Swapping side chains in a minibinder for a PAAR repeat protein

The target is a PAAR repeat-containing protein from Burkholderiaceae.

Target sequence: MKEREIIYWVATVGSTTERGGRISKVSRGAEFDGFKAALVGDTVTCDDGTEAIILDGSGFAAMWADKPFALVGSRLSNGDRIATTPQTAFGIPVKEGVTIPGLFEPGYVAPRASDAGSDHV

Starting binder: QRYLQFNISKDMTKEELKEMAKELIEEAKKEGNEDGIKALEEALRKIDDPDYTPEDFMKAMAGNFYVRFRN

Here is the predicted structure of the unmutated complex.
């Protein structure tokens, strides 16, 4: 039985893109099972040696400080898109019809962590 | 403000992570969030492993809870 769910896996160093780019470095110390996780705002090294910027990712679902994680499917500033990741342990499952704030939304800015986690009314 | 996001930080102890997991399991039971219960019960079985980190807990929560890693 199909679960009607898509899992968008977190991109890491070693992830590749549709146009042959690769994530070669990341800006923060987010590391999971030996993989260095990429964030929105990190760069991809393109096949021609130039850099593109990761524009969107996990939104409010999962964040490292104020930055969402980059995902398979994330868009880049040059029109490329992340296509692969070397890990399948950390991902964002999204059920059909469910809306996650900021998911794949370029320029998404979440509420500050102190405001989001402690405010209630 | 209508969406709750849970905060995890590098300096949380394993005892603090266990406490959070137990509290979240009780809330998930009240909400009928079966996938969240399963994910947190799995995390509880692993927390005492010597190499388990707050980052591992974030990974376990992701997808069933909204989560942020603060430092």
């Amino acid at each position: 039985m199909k679960e009607r769910e898509i899992i968008y896996w977190v991109a890491t160093v070693g992830s590749t893109t549709e146009r042959g780019g690769r994530i070669s470095k990341v800006s923060r110390g987010a590391e999971f099972d030996g993989f260095k996780a990429a964030l929105v705002g990190d760069t991809v090294t393109c096949d021609d040696g130039t850099e593109a910027i990761i524009l969107d990712g996990s939104g409010f679902a999962a964040m490292w400080a104020d930055k969402p994680f980059a995902l398979v499917g994330s868009r880049l500033s040059n029109g490329d898109r992340i296509a692969t990741t070397p890990q399948t342990a950390f991902g964002i499952p999204v059920k059909e019809g469910v809306t996650i704030p900021g998911l794949f939304e370029p320029g998404y800015v979440a509420p500050r962590a102190s405001d989001a986690g402690s405010d209630h009314v | 403000q209508r969406y709750l996001q849970f905060n995890i930080s590098k300096d949380m102890t394993k005892e603090e992570l266990k406490e959070m997991a137990k509290e979240l399991i009780e809330e998930a039971k009240k909400e009928g969030n079966e996938d969240g219960i399963k994910a947190l019960e799995e995390a509880l079985r692993k927390i005492d492993d010597p190499d388990y980190t707050p980052e591992d807990f974030m990974k376990a929560m992701a997808g069933n809870f909204y989560v942020r890693f603060r430092n």

All structures and binding outcomes here were computed, not measured.

1. The first variant swapped Q to W at binder position 1, where the glutamine only grazed target V121. Binding was predicted to deteriorate, so the starting design remained the current lead. The tryptophan found no stable partner, the binder shifted, and its K59 lost contact with target A89. A large aromatic ring probably offered little without a surface to rest on.

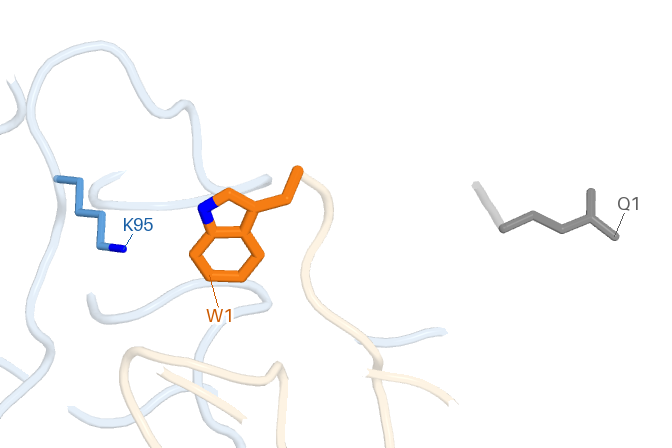
Q to W at position 1 near target K95, with the old binder overlaid on the new pose; close-ups show old side chains in gray, new ones in orange and target residues in blue. These views use one predicted model apiece and draw its polar contacts as dashes; the text counts only contacts that most of the models share.

2. This variant paired K to R at position 59 with F to Y at position 69. K59, on the binder's third helix, formed a salt bridge with target D33 and lay against A89 and F90. Binder F69, on a strand, made backbone hydrogen bonds with target M63 and A65 and rested on W64. The takeaway: predicted binding deteriorated sharply. The arginine kept the salt bridge but lost the nonpolar contacts, while the tyrosine had no lasting contact. The binder moved, its F6 now pairing with target M63, which suggests the original strand pairing had been disrupted.

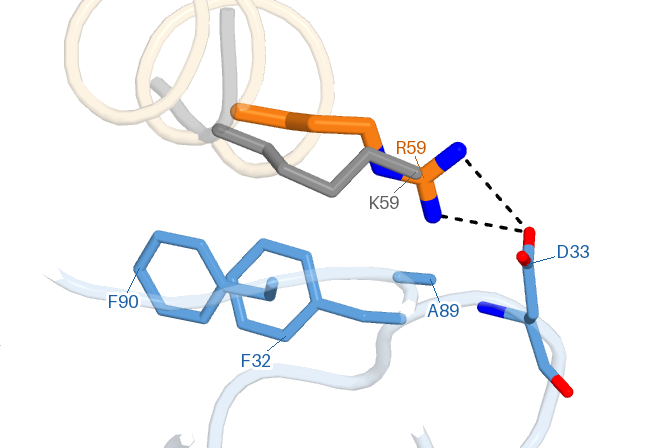
K to R at position 59, with target F32, D33, A89 and F90.

3. Next came D to V at position 35 and F to L at position 69. Binder D35 formed a salt bridge with target K95, and binder F69 leaned on target W64. Given these swaps, the binder was expected to bind much worse. No reliable bound arrangement emerged. Losing the charge pair, the aromatic ring or both could have been responsible.

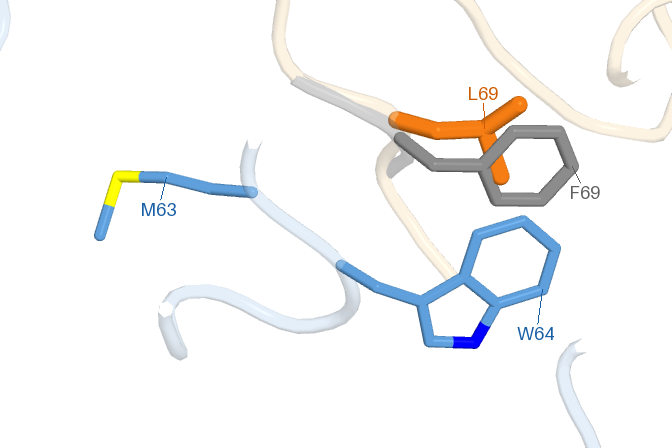
F to L at position 69, with target M63 and W64.

4. Two swaps on the third helix followed, K to I at position 59 and G to I at position 63. The lysine touched target D33, A89 and F90, while the glycine brushed P93. For this variant, modelled binding fell steeply, and the binder could not be placed with confidence. Isoleucine lacks lysine's reach and charge and is far bulkier than glycine, so either swap might have spoiled the fit.

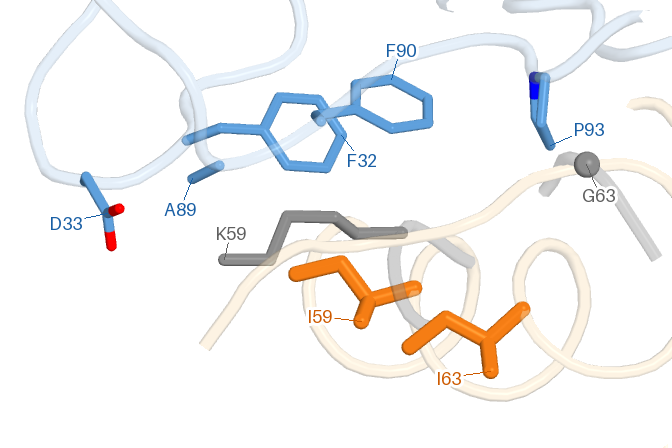
K to I at position 59 and G to I at position 63, with target D33, F90 and P93.

5. Here the swap was Q to K at position 5. The glutamine lay against target F60 and hydrogen-bonded to its backbone. The computed verdict: binding weakened. Lysine still touched F60, but the hydrogen bond disappeared, binder Y3 let go of target F60 and P101, and binder R68 left target A65. The glutamine's amide may have helped hold the surrounding loop in place.

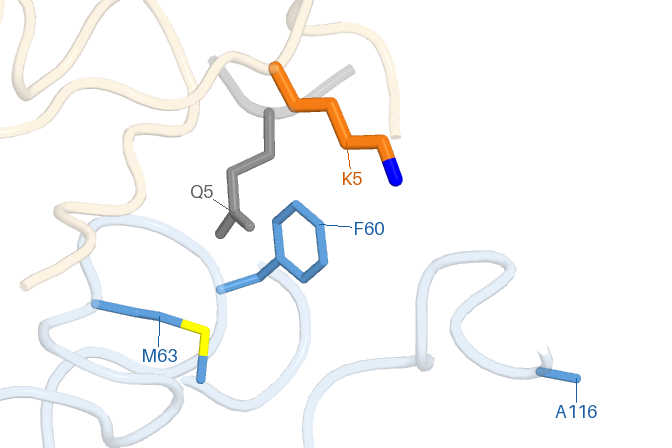
Q to K at position 5, with target F60, M63 and A116.

6. This variant combined D to N at position 56 with G to R at position 63. Binder D56 sat near the equally negative target D33, and binder G63 just reached target P93. With both swaps, the binder was predicted to bind better, and it became the current lead. The asparagine only skimmed D33, and the arginine lightly touched target E5 and P93. Removing the repulsion was a plausible reason, as was putting a positive charge near E5, but neither swap was tested alone.

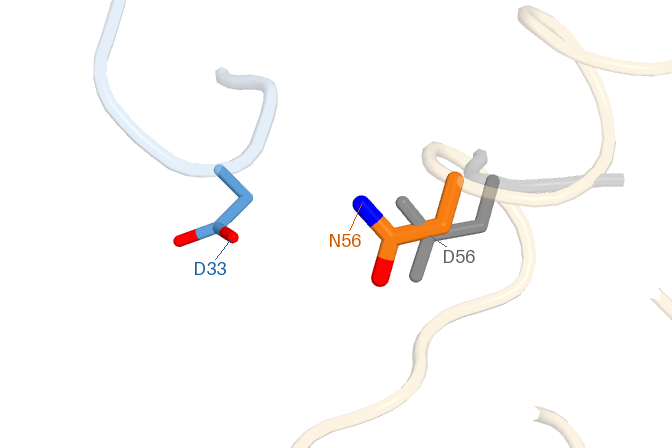
D to N at position 56, with target D33.

7. On the binder's first helix, the swap was L to M at position 24, a residue with no consistent target contact. For this variant, predicted binding improved, making it the current lead, with N56 and R63 carried along. Methionine made no consistent contact either, so the interface did not explain the gain. A subtle change in the binder's own packing was one possibility.

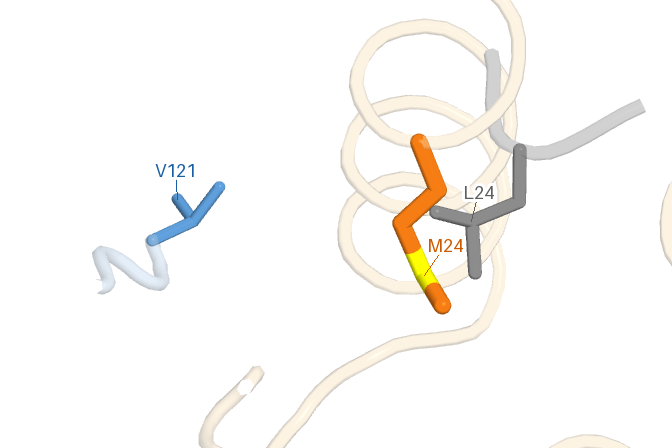
L to M at position 24, with target V121.

8. The next swap was R to I at position 68. This strand arginine lay along target M63 and A113 and hydrogen-bonded to the backbone of P111. The takeaway was a large drop in expected binding, with no dependable docking position. Isoleucine suits strands, but it is short and has no side-chain hydrogen bond donor, so it probably could not replace the link to P111.

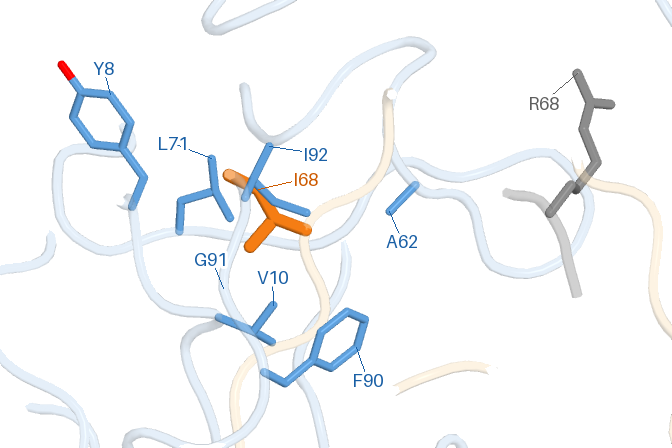
R to I at position 68, overlaid on the earlier pose, with target A62, F90 and I92.

9. This variant joined L to I at position 4 with F to Y at position 69. Binder L4 grazed target F60 and S118, while binder F69 paired with the backbone of target M63 and A65 and rested on W64. So changed, the binder was predicted to bind far worse. Yet tyrosine preserved those contacts, and isoleucine added light touches on target D119 and H120. Binder Y3 gained a hydrogen bond to the target T99 backbone, and binder K59 lost target A89. These modest changes did not account for so large a decline.

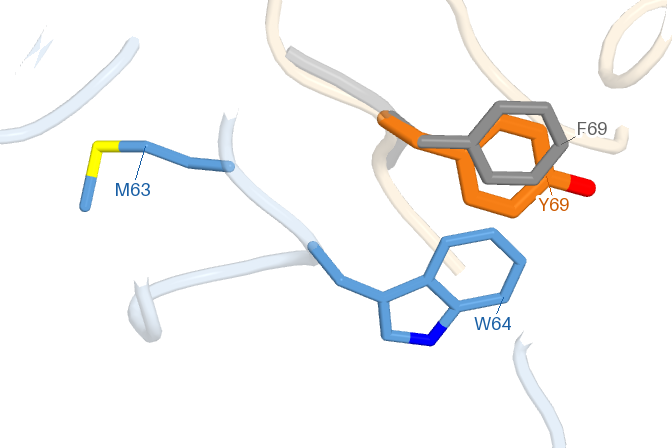
F to Y at position 69, with target M63 and W64.

10. A single swap, F to W at position 69, enlarged the ring resting on target W64. For this variant, computed binding deteriorated. Tryptophan retained both the backbone pairing and the W64 contact, leaving no obvious cause. Together with the tyrosine and leucine variants, which each carried a second swap, this hinted that phenylalanine's size and shape suited the spot.

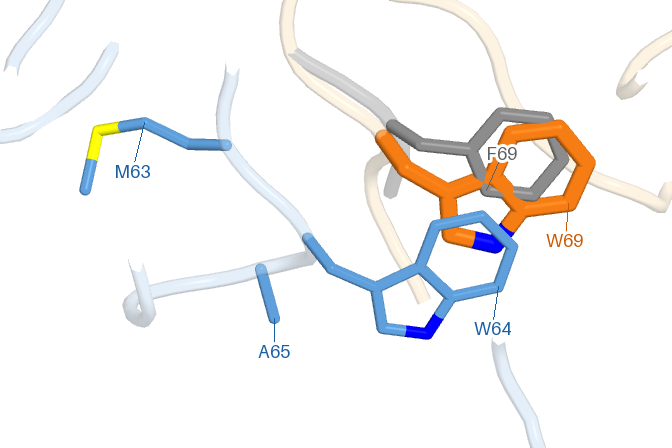
F to W at position 69, with target M63, W64 and A65.

11. The swap R to E at position 70 reversed a charge that, in the current lead, only brushed target A113. The takeaway: predicted binding held about steady, and the lead was kept. Glutamate made a similarly faint contact with target A65. This position seemed too peripheral for its charge to matter much.

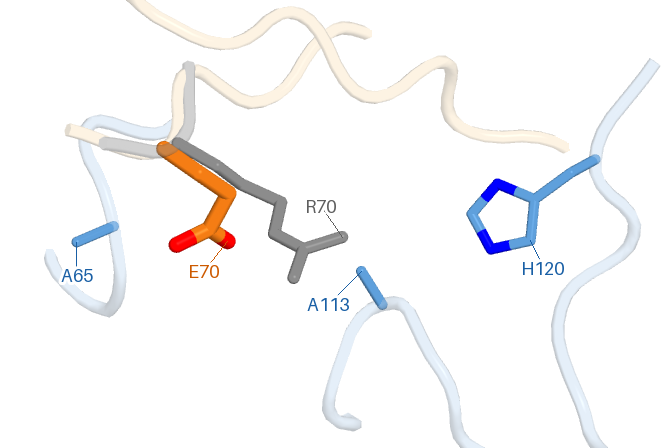
R to E at position 70, with target A65, A113 and H120.

12. Next were A to V at position 62 and V to F at position 67. Binder A62 sat against target F90. Binder V67 made backbone hydrogen bonds with target A61 and M63 and touched the target's A62. With these swaps, the binder was expected to bind much more weakly. No convincing complex was found. Both added bulk where small residues already met the target, so crowding at either site was plausible.

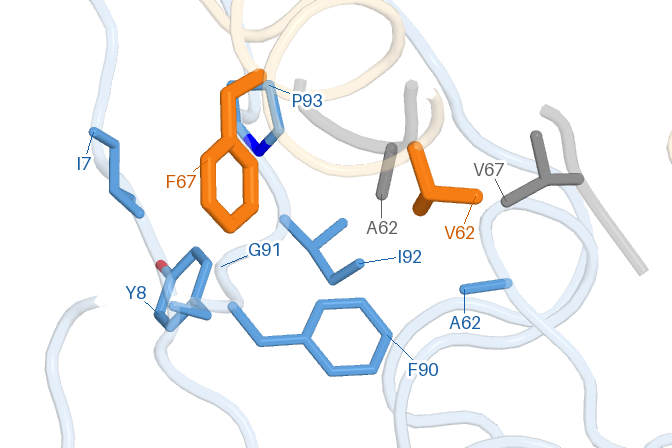
A to V at position 62 and V to F at position 67, overlaid on the earlier pose, with target A62, F90 and I92.

13. This variant had Q to P at position 5 and E to A at position 42. Binder Q5 touched and hydrogen-bonded to target F60, whereas E42, on the second helix, had no regular target partner. Modelled binding deteriorated greatly, and the binder's placement became uncertain. Proline cannot donate a hydrogen bond and restricts the backbone, making it the likelier culprit, though the alanine could not be ruled out.

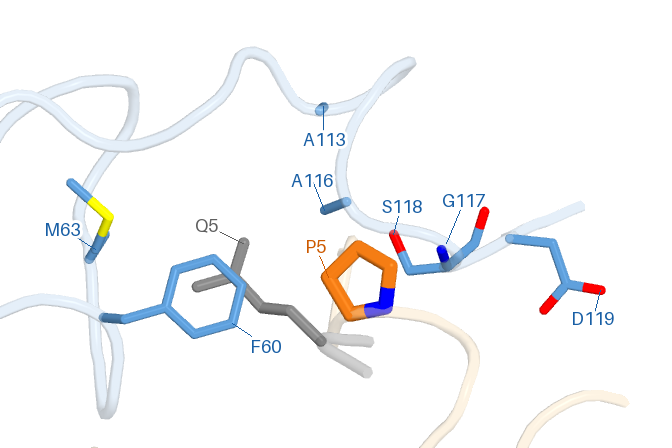
Q to P at position 5, overlaid on the earlier pose, with target F60, M63 and S118.

14. The swap R to S at position 2 shortened a loop residue that made no lasting target contact. The computed result: binding stayed roughly the same, and the swap was not carried forward. Serine also stayed off the target, which probably explained the tolerance. Elsewhere, binder D35 gained a salt bridge with target K2 and binder R63 settled against target G91, with no clear benefit.

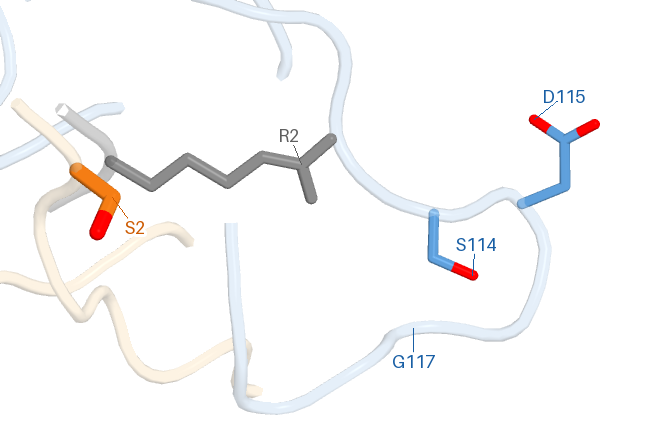
R to S at position 2, with target S114, D115 and G117.

15. Then came V to M at position 67, where valine paired with the backbone of target A61 and M63 and sat against target A62. Given methionine, the binder was predicted to bind far worse, and it found no trustworthy bound position. Valine is compact and favors strands. Methionine, like the earlier phenylalanine, may have been too large to let the two backbones meet.

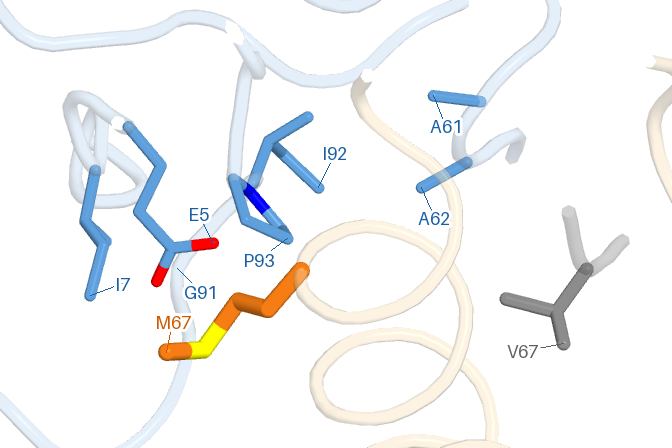
V to M at position 67, overlaid on the earlier pose, with target I7, A62 and I92.

16. This variant combined R to W at position 68 with R to Q at position 70. Binder R68 touched target M63 and A113 and hydrogen-bonded to P111, while R70 skimmed A113. Expected binding dropped sharply. Tryptophan hydrogen-bonded to the target F60 backbone and lay against F60, A62, M63 and A110, while glutamine had no stable contact. The binder shifted, and its Y3, Q5 and V67 each lost an interaction. Since position 70 had tolerated glutamate, the tryptophan was the stronger suspect.

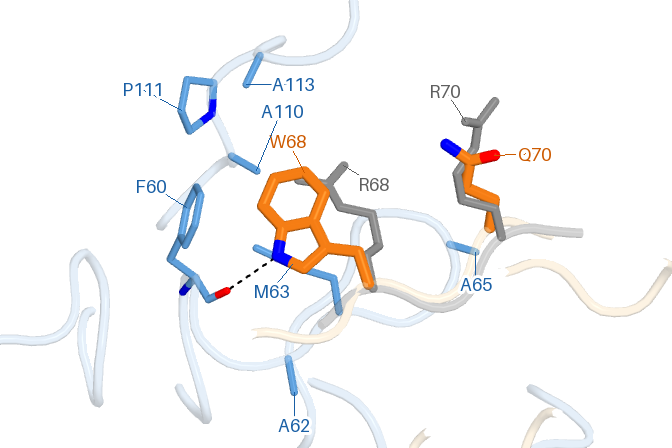
R to W at position 68 and R to Q at position 70, with target F60, M63, P111 and A113.

17. The swap R to E at position 68 reversed the charge of the side chain linking target M63, P111 and A113. The takeaway: predicted binding became much weaker. Glutamate kept M63 and hydrogen-bonded to the target D66 backbone, but it lost P111 and A113 and sat near D66's negative charge. Repulsion may have added to the cost of losing the P111 link, which no replacement here was seen to preserve.

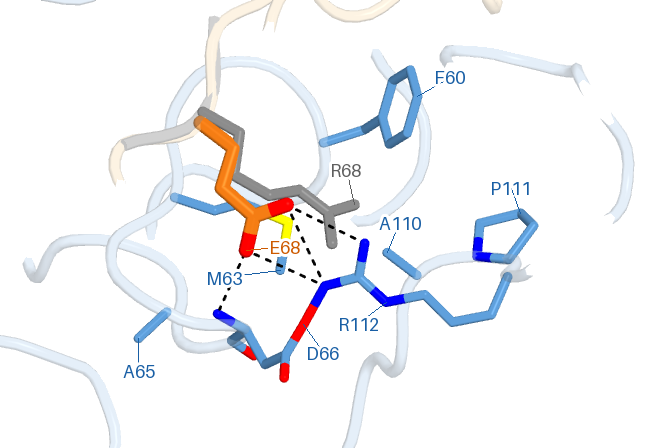
R to E at position 68, with target M63, D66 and P111.

18. The swap Y to R at position 66 replaced a loop aromatic nestled against target F60, A61 and I100. With arginine, the binder was expected to bind far less well, and no credible pose emerged. That target patch is nonpolar, so a flexible, charged side chain was probably a poor substitute for a flat ring.

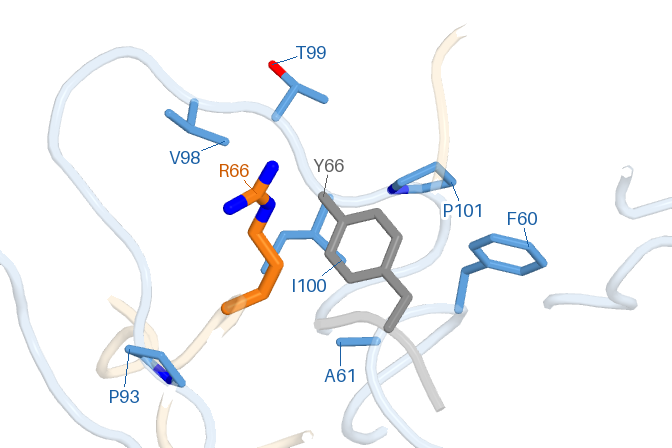
Y to R at position 66, overlaid on the earlier pose, with target F60, A61 and I100.

The best design overall was variant 7, carrying L to M at position 24, D to N at position 56 and G to R at position 63. It was predicted to bind far better than the starting design, with a confidently modelled interface.

Final binder: QRYLQFNISKDMTKEELKEMAKEMIEEAKKEGNEDGIKALEEALRKIDDPDYTPENFMKAMARNFYVRFRN

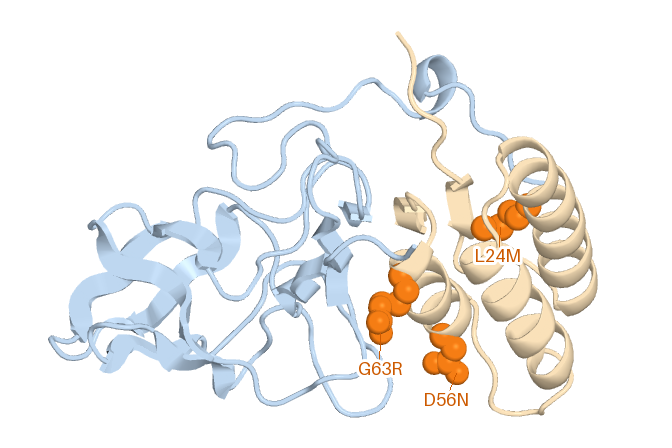
The final complex, with the target in pale blue, the binder in pale orange and the side chains that differ from the start as orange spheres.

For this target, the predictions favored a binder strand paired with the backbone of target A61, M63 and A65. That strand did best with compact valine at position 67, arginine at 68 reaching target P111, and phenylalanine at 69 against target W64. Beside it, binder Y66 covered the nonpolar patch around target F60, helped by Y3 and the hydrogen-bonding Q5. On the third helix, binder E55 and M58 lay against target F32 and W64, while long K59 and small A62 met target F90, though those last two were only changed in pairs.

The predicted gains came from outside these main contacts: neutral N56 near target D33 together with R63 near target E5, and the unexplained M24. Positions 2 and 70 tolerated the single swaps tried. The predictions argued against extra bulk at 67 or 69, losing the ring at 66, and giving up the side-chain hydrogen bonds at 5 and 68. They also suggested keeping negative charges away from target D33 and D66.